# Nanobody mutations at a tail terminator interface

The target is a tail terminator protein, or one domain of it. Its binding site combines helices, a stretch of strand and adjoining loops.

Target sequence: MMTIEDIKDMLYKKATAVFPGMPTYKDKHPTYKKKHVPERIVVNVLGMTNTPWSKGYANVNIFVPYDPNVNYPAPNSARLNEIQKIAEKAFFKGYFEYEGHKGTYTIDELSTEEDPETDSYFVNVRLFFKVANFKLR

Starting nanobody sequence: EVQLVESGGGLVQAGGSLRLSCAASGFTVSNYDMGWYRQAPGKQRVVVASILINDEPLYANSVKGRFTISRDNAKNTVYLQMNSLKPEDTAVYYCARILLDGRGNFDSWGQGTQVTVSS

Here is the predicted structure of the unmutated complex.
């Protein structure tokens, strides 16, 4: 039976493939000093139903520091746009299999949000996933 | 049984080119995201290029513009064309199917293929 941690591991692996070389974390990224905040990815799972067809929502959040070319908190719009286009294509629809269990995910919602605590904006890729927790024949 | 066999590595001078091949069996490469990874001595294995199920190629910044990932679905093979090679590209290169598999890891790793770039 796939667990919440198995779903996180799958999304972590996918995210590292979609954004090669970008630091990726499950649940929480490290603490940074404001002047040294990198691009990074955080994946999490919001919950999962306990049925033969497990369903739930997950986030892939791709963070971009503020625009370095200005001296006030502004989004790096060109980079955020580039990231969103990549993420839309990569996460549009996915199929996965784990120990004979089959599952899918689709994009439920895309948004861009500010994280002032880290002087960043992030692209939020909200995924809806569904997993057969029994082996399909 | 899923198998991935890497080939095409070798010794090459800086500025040169190599083409790596990844022959897959036991699954159809066009149904999965595929990736090339590399591991330099004493370093962790990292993704340098991936090709998604929709044929979208994606690259680490360190290789963008120099490396090209592709696949030939008729031959069930993934390629990595490496141009303008630098000494820092020296590593063992591995092919992998990008998917949770069993114990939460990639499928079995072969021996990989060594790429050595001399100055």

Structures and outcomes alike are computed, so every effect described here is an unverified prediction. Numbering is sequential along each chain, without an antibody scheme.

Initially, binder Asp33 in CDR1 forms a salt bridge with target Lys14. CDR2 meets target Ala17, Val18, Pro20, Lys89 and Ala90, while CDR3 reaches Met10, Lys13, Ala17, Phe96 and Tyr98. Each trial mutates the best design so far, called the reference, and is compared with it.

## CDR3 and the neighbouring CDR2 contacts

Trial 1 combines Leu100Phe, Asp101Gly and Phe106Leu in CDR3, and predicted binding is improved. Position 100 moves from target Met10 and Tyr98 to Glu97. Gly101 forms a main-chain hydrogen bond with target Glu99, where aspartate had no stable contact, and position 106 leaves target Lys13. Binder Leu99 trades its backbone bond to target Lys13 for one to Glu97 and gains packing against Met10 and Lys14. Backbone pairing along the target strand may explain the gain, although no mutation can be credited alone. All three are carried forward.

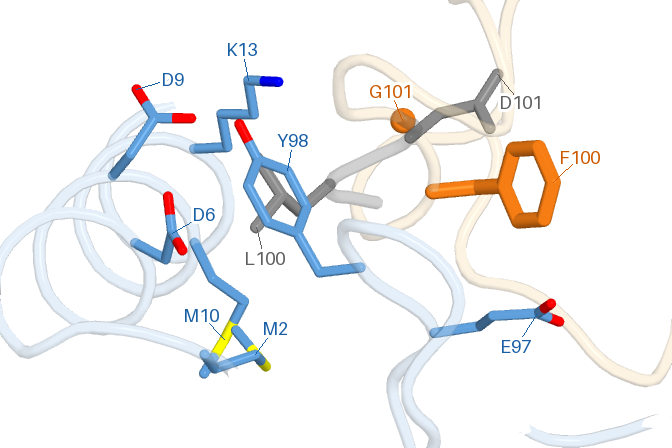
Leu100Phe and Asp101Gly near target Met10, Glu97 and Tyr98, with old side chains gray, new ones orange and target residues blue. Only one of the repeated predictions is pictured each time, with dashes for its possible hydrogen bonds; some don't hold up in repeat predictions, and the text doesn't count them.

When introduced in trial 2, Ser50Lys, Tyr59Leu and Asp107Leu severely impair predicted binding, and no reliable pose emerges. In the reference, Ser50 hydrogen-bonds to the backbone of target Ala17, Tyr59 grazes target Pro20, and Asp107 forms a salt bridge with target Lys13. Losing either polar contact could contribute.

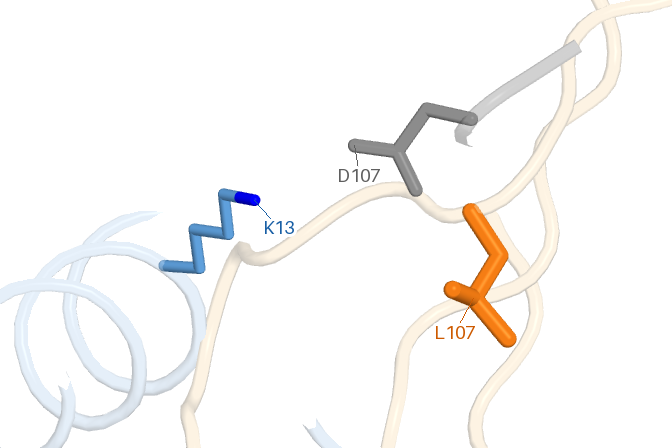
Asp107Leu beside target Lys13, with the variant laid onto the reference pose.

Given Ser50Ala, Leu58Asn and Gly101Ser in trial 3, modelled binding drops sharply, leaving the binder's placement uncertain. Alanine lacks the hydroxyl that bonds to target Ala17, asparagine is a polar replacement for leucine against target Val18, and serine may restrict the backbone near target Glu99. Their effects cannot be separated.

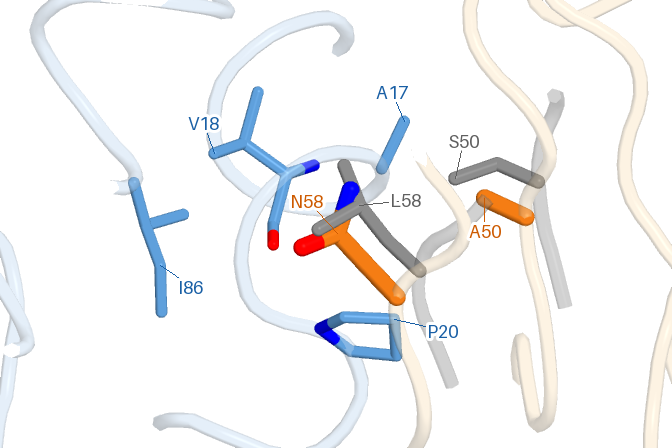
Leu58Asn and Ser50Ala near target Ala17, Val18 and Pro20.

Trial 4 compares Phe100Asn with the reference, and the computed outcome is strongly negative for binding. Phe100 rests against target Glu97, whereas the variant has no dependable pose. A large nonpolar side chain probably helps seat the loop in a way that small, polar asparagine cannot.

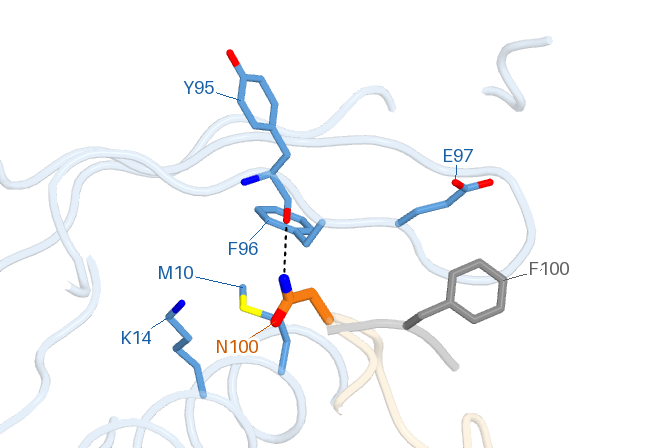
Phe100Asn near target Met10, Phe96 and Glu97.

In trial 5, the Leu99Arg, Gly101Thr and Asn105Thr variant is greatly impaired in predicted binding and cannot be placed with confidence. Arginine brings positive charge to where Leu99 nestles among target Met10, Lys14 and Phe96, and branched threonine may disturb the backbone bond to target Glu99. Binder Asn105 has no lasting contact to lose.

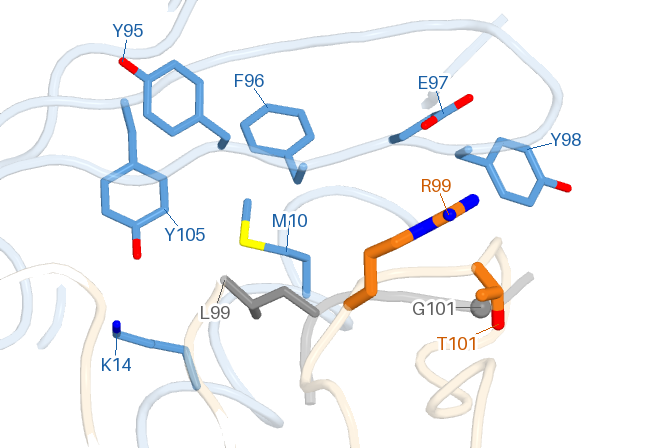
Leu99Arg and Gly101Thr near target Met10, Lys14 and Phe96.

Introduced alone in trial 6, Gly101Tyr impairs modelled binding. The backbone bond to target Glu99 disappears, and tyrosine only brushes target Lys13 and Tyr98. Binder Phe100 gains contact with target Met10, but binder Leu99 loses its packing against Met10 and Lys14 and its bond to Glu97. Glycine therefore seems to permit a loop shape that also positions its neighbours.

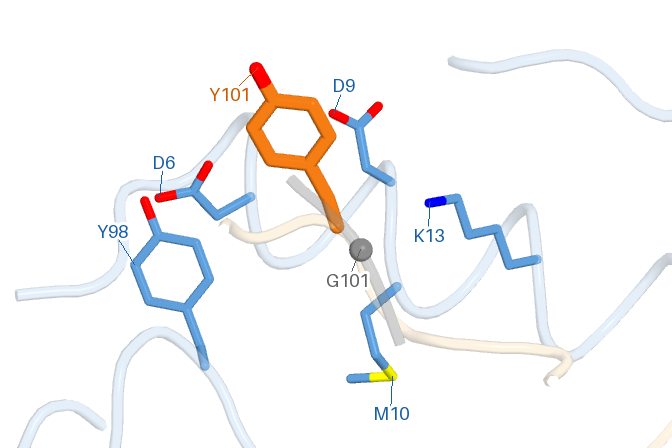
Gly101Tyr near target Lys13 and Tyr98, with the reference binder laid onto the new pose.

With Leu58Tyr, Gly102Leu and Asp107Ser in trial 7, expected binding falls steeply, and no clear arrangement is found. Tyrosine may be too bulky against target Val18, and leucine may crowd the loop where Gly102 skims target Tyr98 and Glu99. Serine cannot keep the salt bridge to target Lys13.

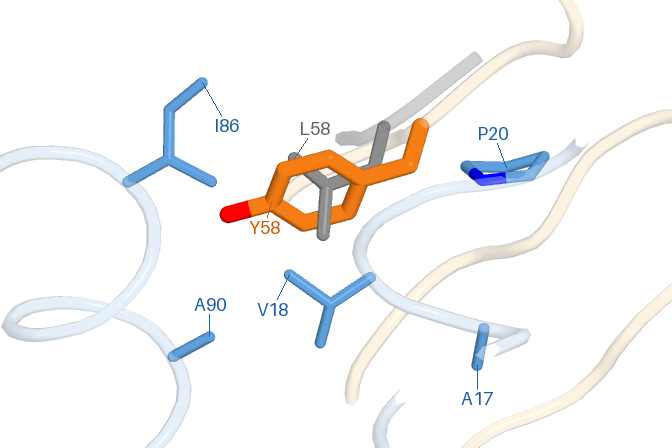
Leu58Tyr near target Val18, Pro20 and Ile86.

Trial 8 sets Leu99Arg, Gly101Thr and Asn105Val against the reference, with a strongly negative result for computed binding and no trustworthy pose. Only position 105 differs from trial 5. Suspicion thus falls on the shared mutations, which alter the two residues paired with the backbone of target Glu97 and Glu99.

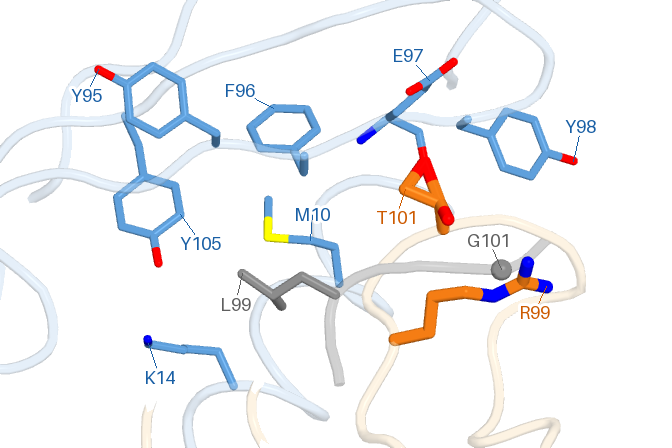
Leu99Arg and Gly101Thr near target Phe96, Glu97 and Tyr98.

## CDR2 and the target helices

In trial 9, predicted binding of the Ile53Arg variant is severely impaired, and its position on the target is unresolved. Binder Ile53 makes no consistent target contact, so the contacts do not explain this result.

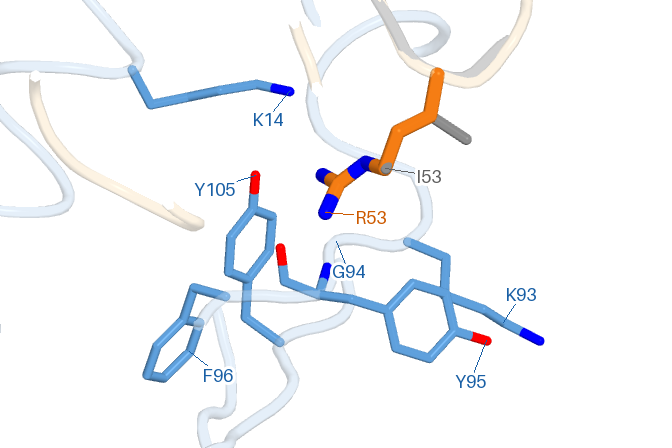
Ile53Arg near target Lys14, Tyr95 and Phe96, with the variant superimposed on the reference pose.

When introduced in trial 10, Glu56Leu greatly improves predicted binding. Glutamate makes only glancing contact with target Lys89, whereas leucine packs against both Lys89 and Ala90. Although an acid looks like a natural partner for lysine, the lysine's hydrocarbon stem and the adjacent alanine apparently offer a surface better suited to a nonpolar group. This variant becomes the reference.

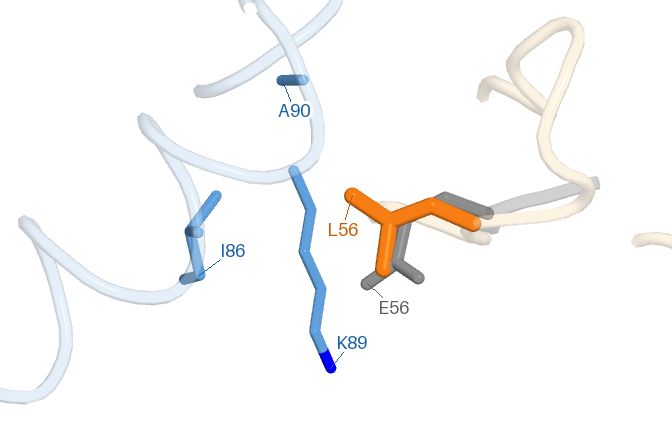
Glu56Leu near target Ile86, Lys89 and Ala90.

Given Asn54Ser in trial 11, modelled binding drops sharply. Asn54 hydrogen-bonds to the backbone of target Lys89, while serine scarcely reaches that residue. Serine can also donate a hydrogen bond, but it is probably too short to do so here.

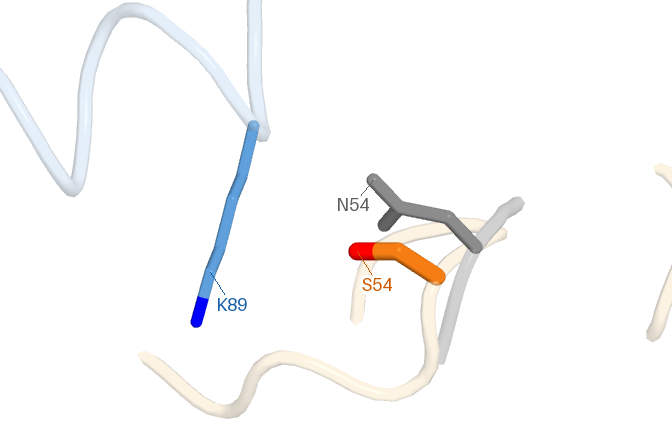
Asn54Ser beside target Lys89.

Trial 12 compares Ser50Tyr, Leu58Met and Phe100His with the reference, and the computed outcome is strongly negative for binding. No reliable complex results. Tyrosine may not fit against target Ala17, methionine changes the shape presented to target Val18, and histidine offers target Glu97 a smaller, more polar ring. Any of these could contribute.

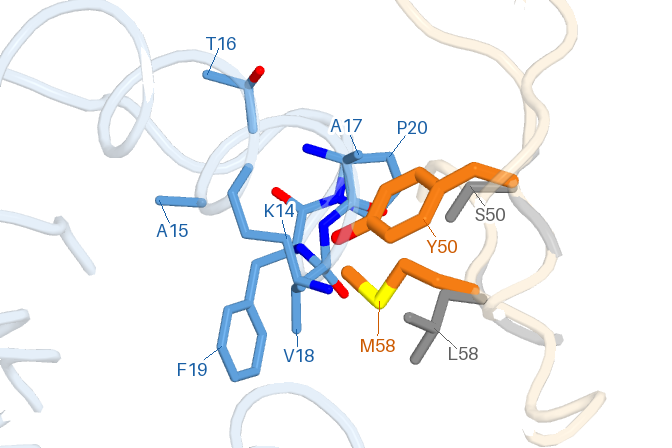
Leu58Met and Ser50Tyr near target Ala17, Val18 and Pro20, with the variant laid onto the reference pose.

In trial 13, the Ser50Ile variant is greatly impaired in expected binding and has no well-defined pose. This isolates position 50, where serine both touches target Ala17 and bonds to its backbone. Isoleucine removes the hydroxyl and adds bulk, suggesting a need for a small hydrogen-bond donor.

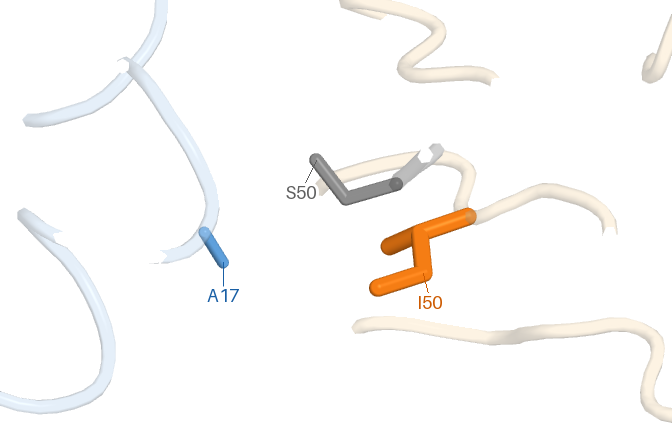
Ser50Ile beside target Ala17.

## Polar contacts across the three loops

Introduced together in trial 14, Tyr32Phe, Tyr59Leu and Arg103Tyr severely impair modelled binding, leaving the pose in doubt. Phenylalanine lacks the hydroxyl that presumably bonds Tyr32 to target Glu97, while Tyr59 has only marginal contact with target Pro20. In the reference, Arg103 forms a salt bridge with target Asp6, lies against Asp9, and makes hydrogen bonds to the Glu5 backbone and, through its own backbone, to Glu99. Neutral tyrosine probably suits this acidic patch less well.

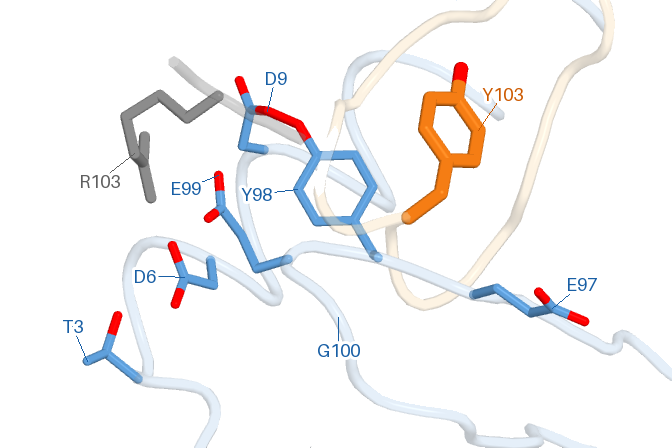
Arg103Tyr near target Asp6, Asp9 and Glu99, with the variant overlaid on the reference pose.

With Asp33Gly, Ser50Thr and Gly101Ala in trial 15, predicted binding falls steeply, and the binder cannot be placed reliably. Glycine removes the charge paired with target Lys14, and threonine adds a methyl group near target Ala17. Alanine may constrain position 101, which in this reference bonds to the backbones of both target Glu97 and Glu99. No single cause is isolated.

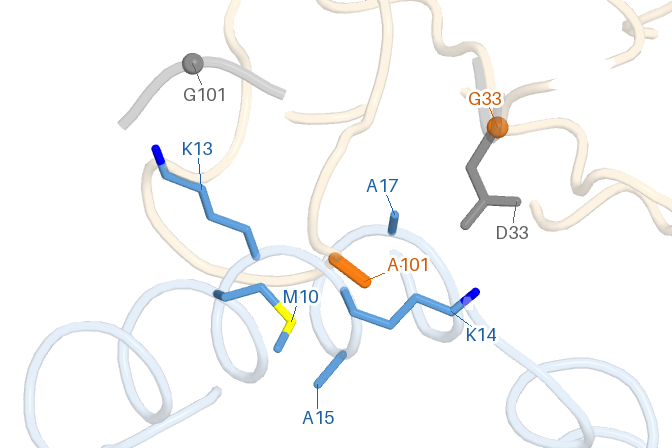
Gly101Ala and Asp33Gly near target Met10, Lys13 and Lys14, with the variant laid onto the reference pose.

Trial 16 sets Asn54Trp, Leu56Tyr and Arg103Thr against the reference, and computed binding is far worse, with no convincing pose. The two aromatic groups may disrupt the hydrogen bond and packing at target Lys89 and Ala90, while threonine has neither the length nor the charge to replace arginine at target Asp6.

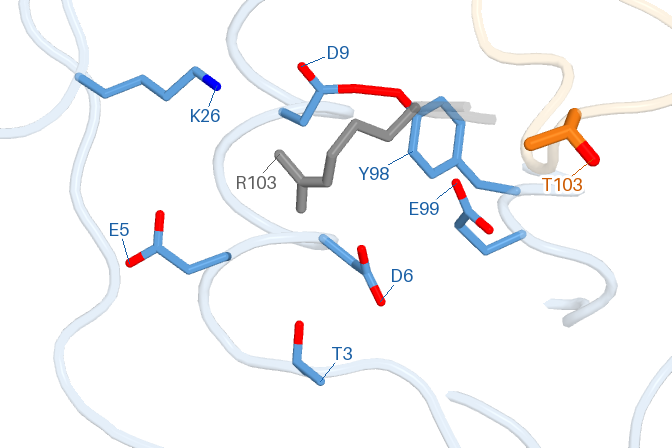
Arg103Thr near target Glu5, Asp6 and Asp9, with the variant superimposed on the reference pose.

## The whole interface

The best design comes from trial 10 and carries Glu56Leu, Leu100Phe, Asp101Gly and Phe106Leu. Its predicted binding is far better than that of the starting nanobody, and its interface is modelled with moderate confidence.

Final sequence: EVQLVESGGGLVQAGGSLRLSCAASGFTVSNYDMGWYRQAPGKQRVVVASILINDLPLYANSVKGRFTISRDNAKNTVYLQMNSLKPEDTAVYYCARILFGGRGNLDSWGQGTQVTVSS

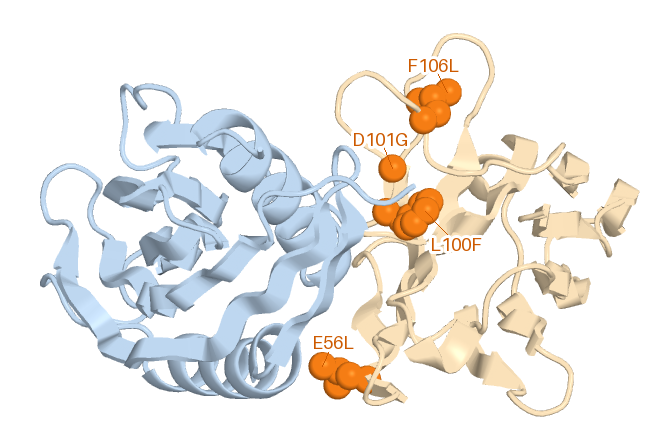
The final complex, with the target pale blue, the binder pale orange and side chains that differ from the start as orange spheres.

Along the target strand, the predictions favor backbone pairing by CDR3, supported by a large nonpolar residue at binder position 100 and glycine at 101. In CDR2, they favor leucine at 56 against target Lys89 and Ala90, along with two suitably sized donors to the target backbone: serine at 50 and asparagine at 54. Contacts and combined mutations give weaker support for hydrophobic Leu58 and Leu99, for Tyr32, and for complementary charges, with binder Asp33 and Asp107 facing target lysines and Arg103 facing the acidic patch. The predictions argue against bulk at 50 or 101, a shorter side chain at 54, an acid at 56, a small polar group at 100 and arginine at 53.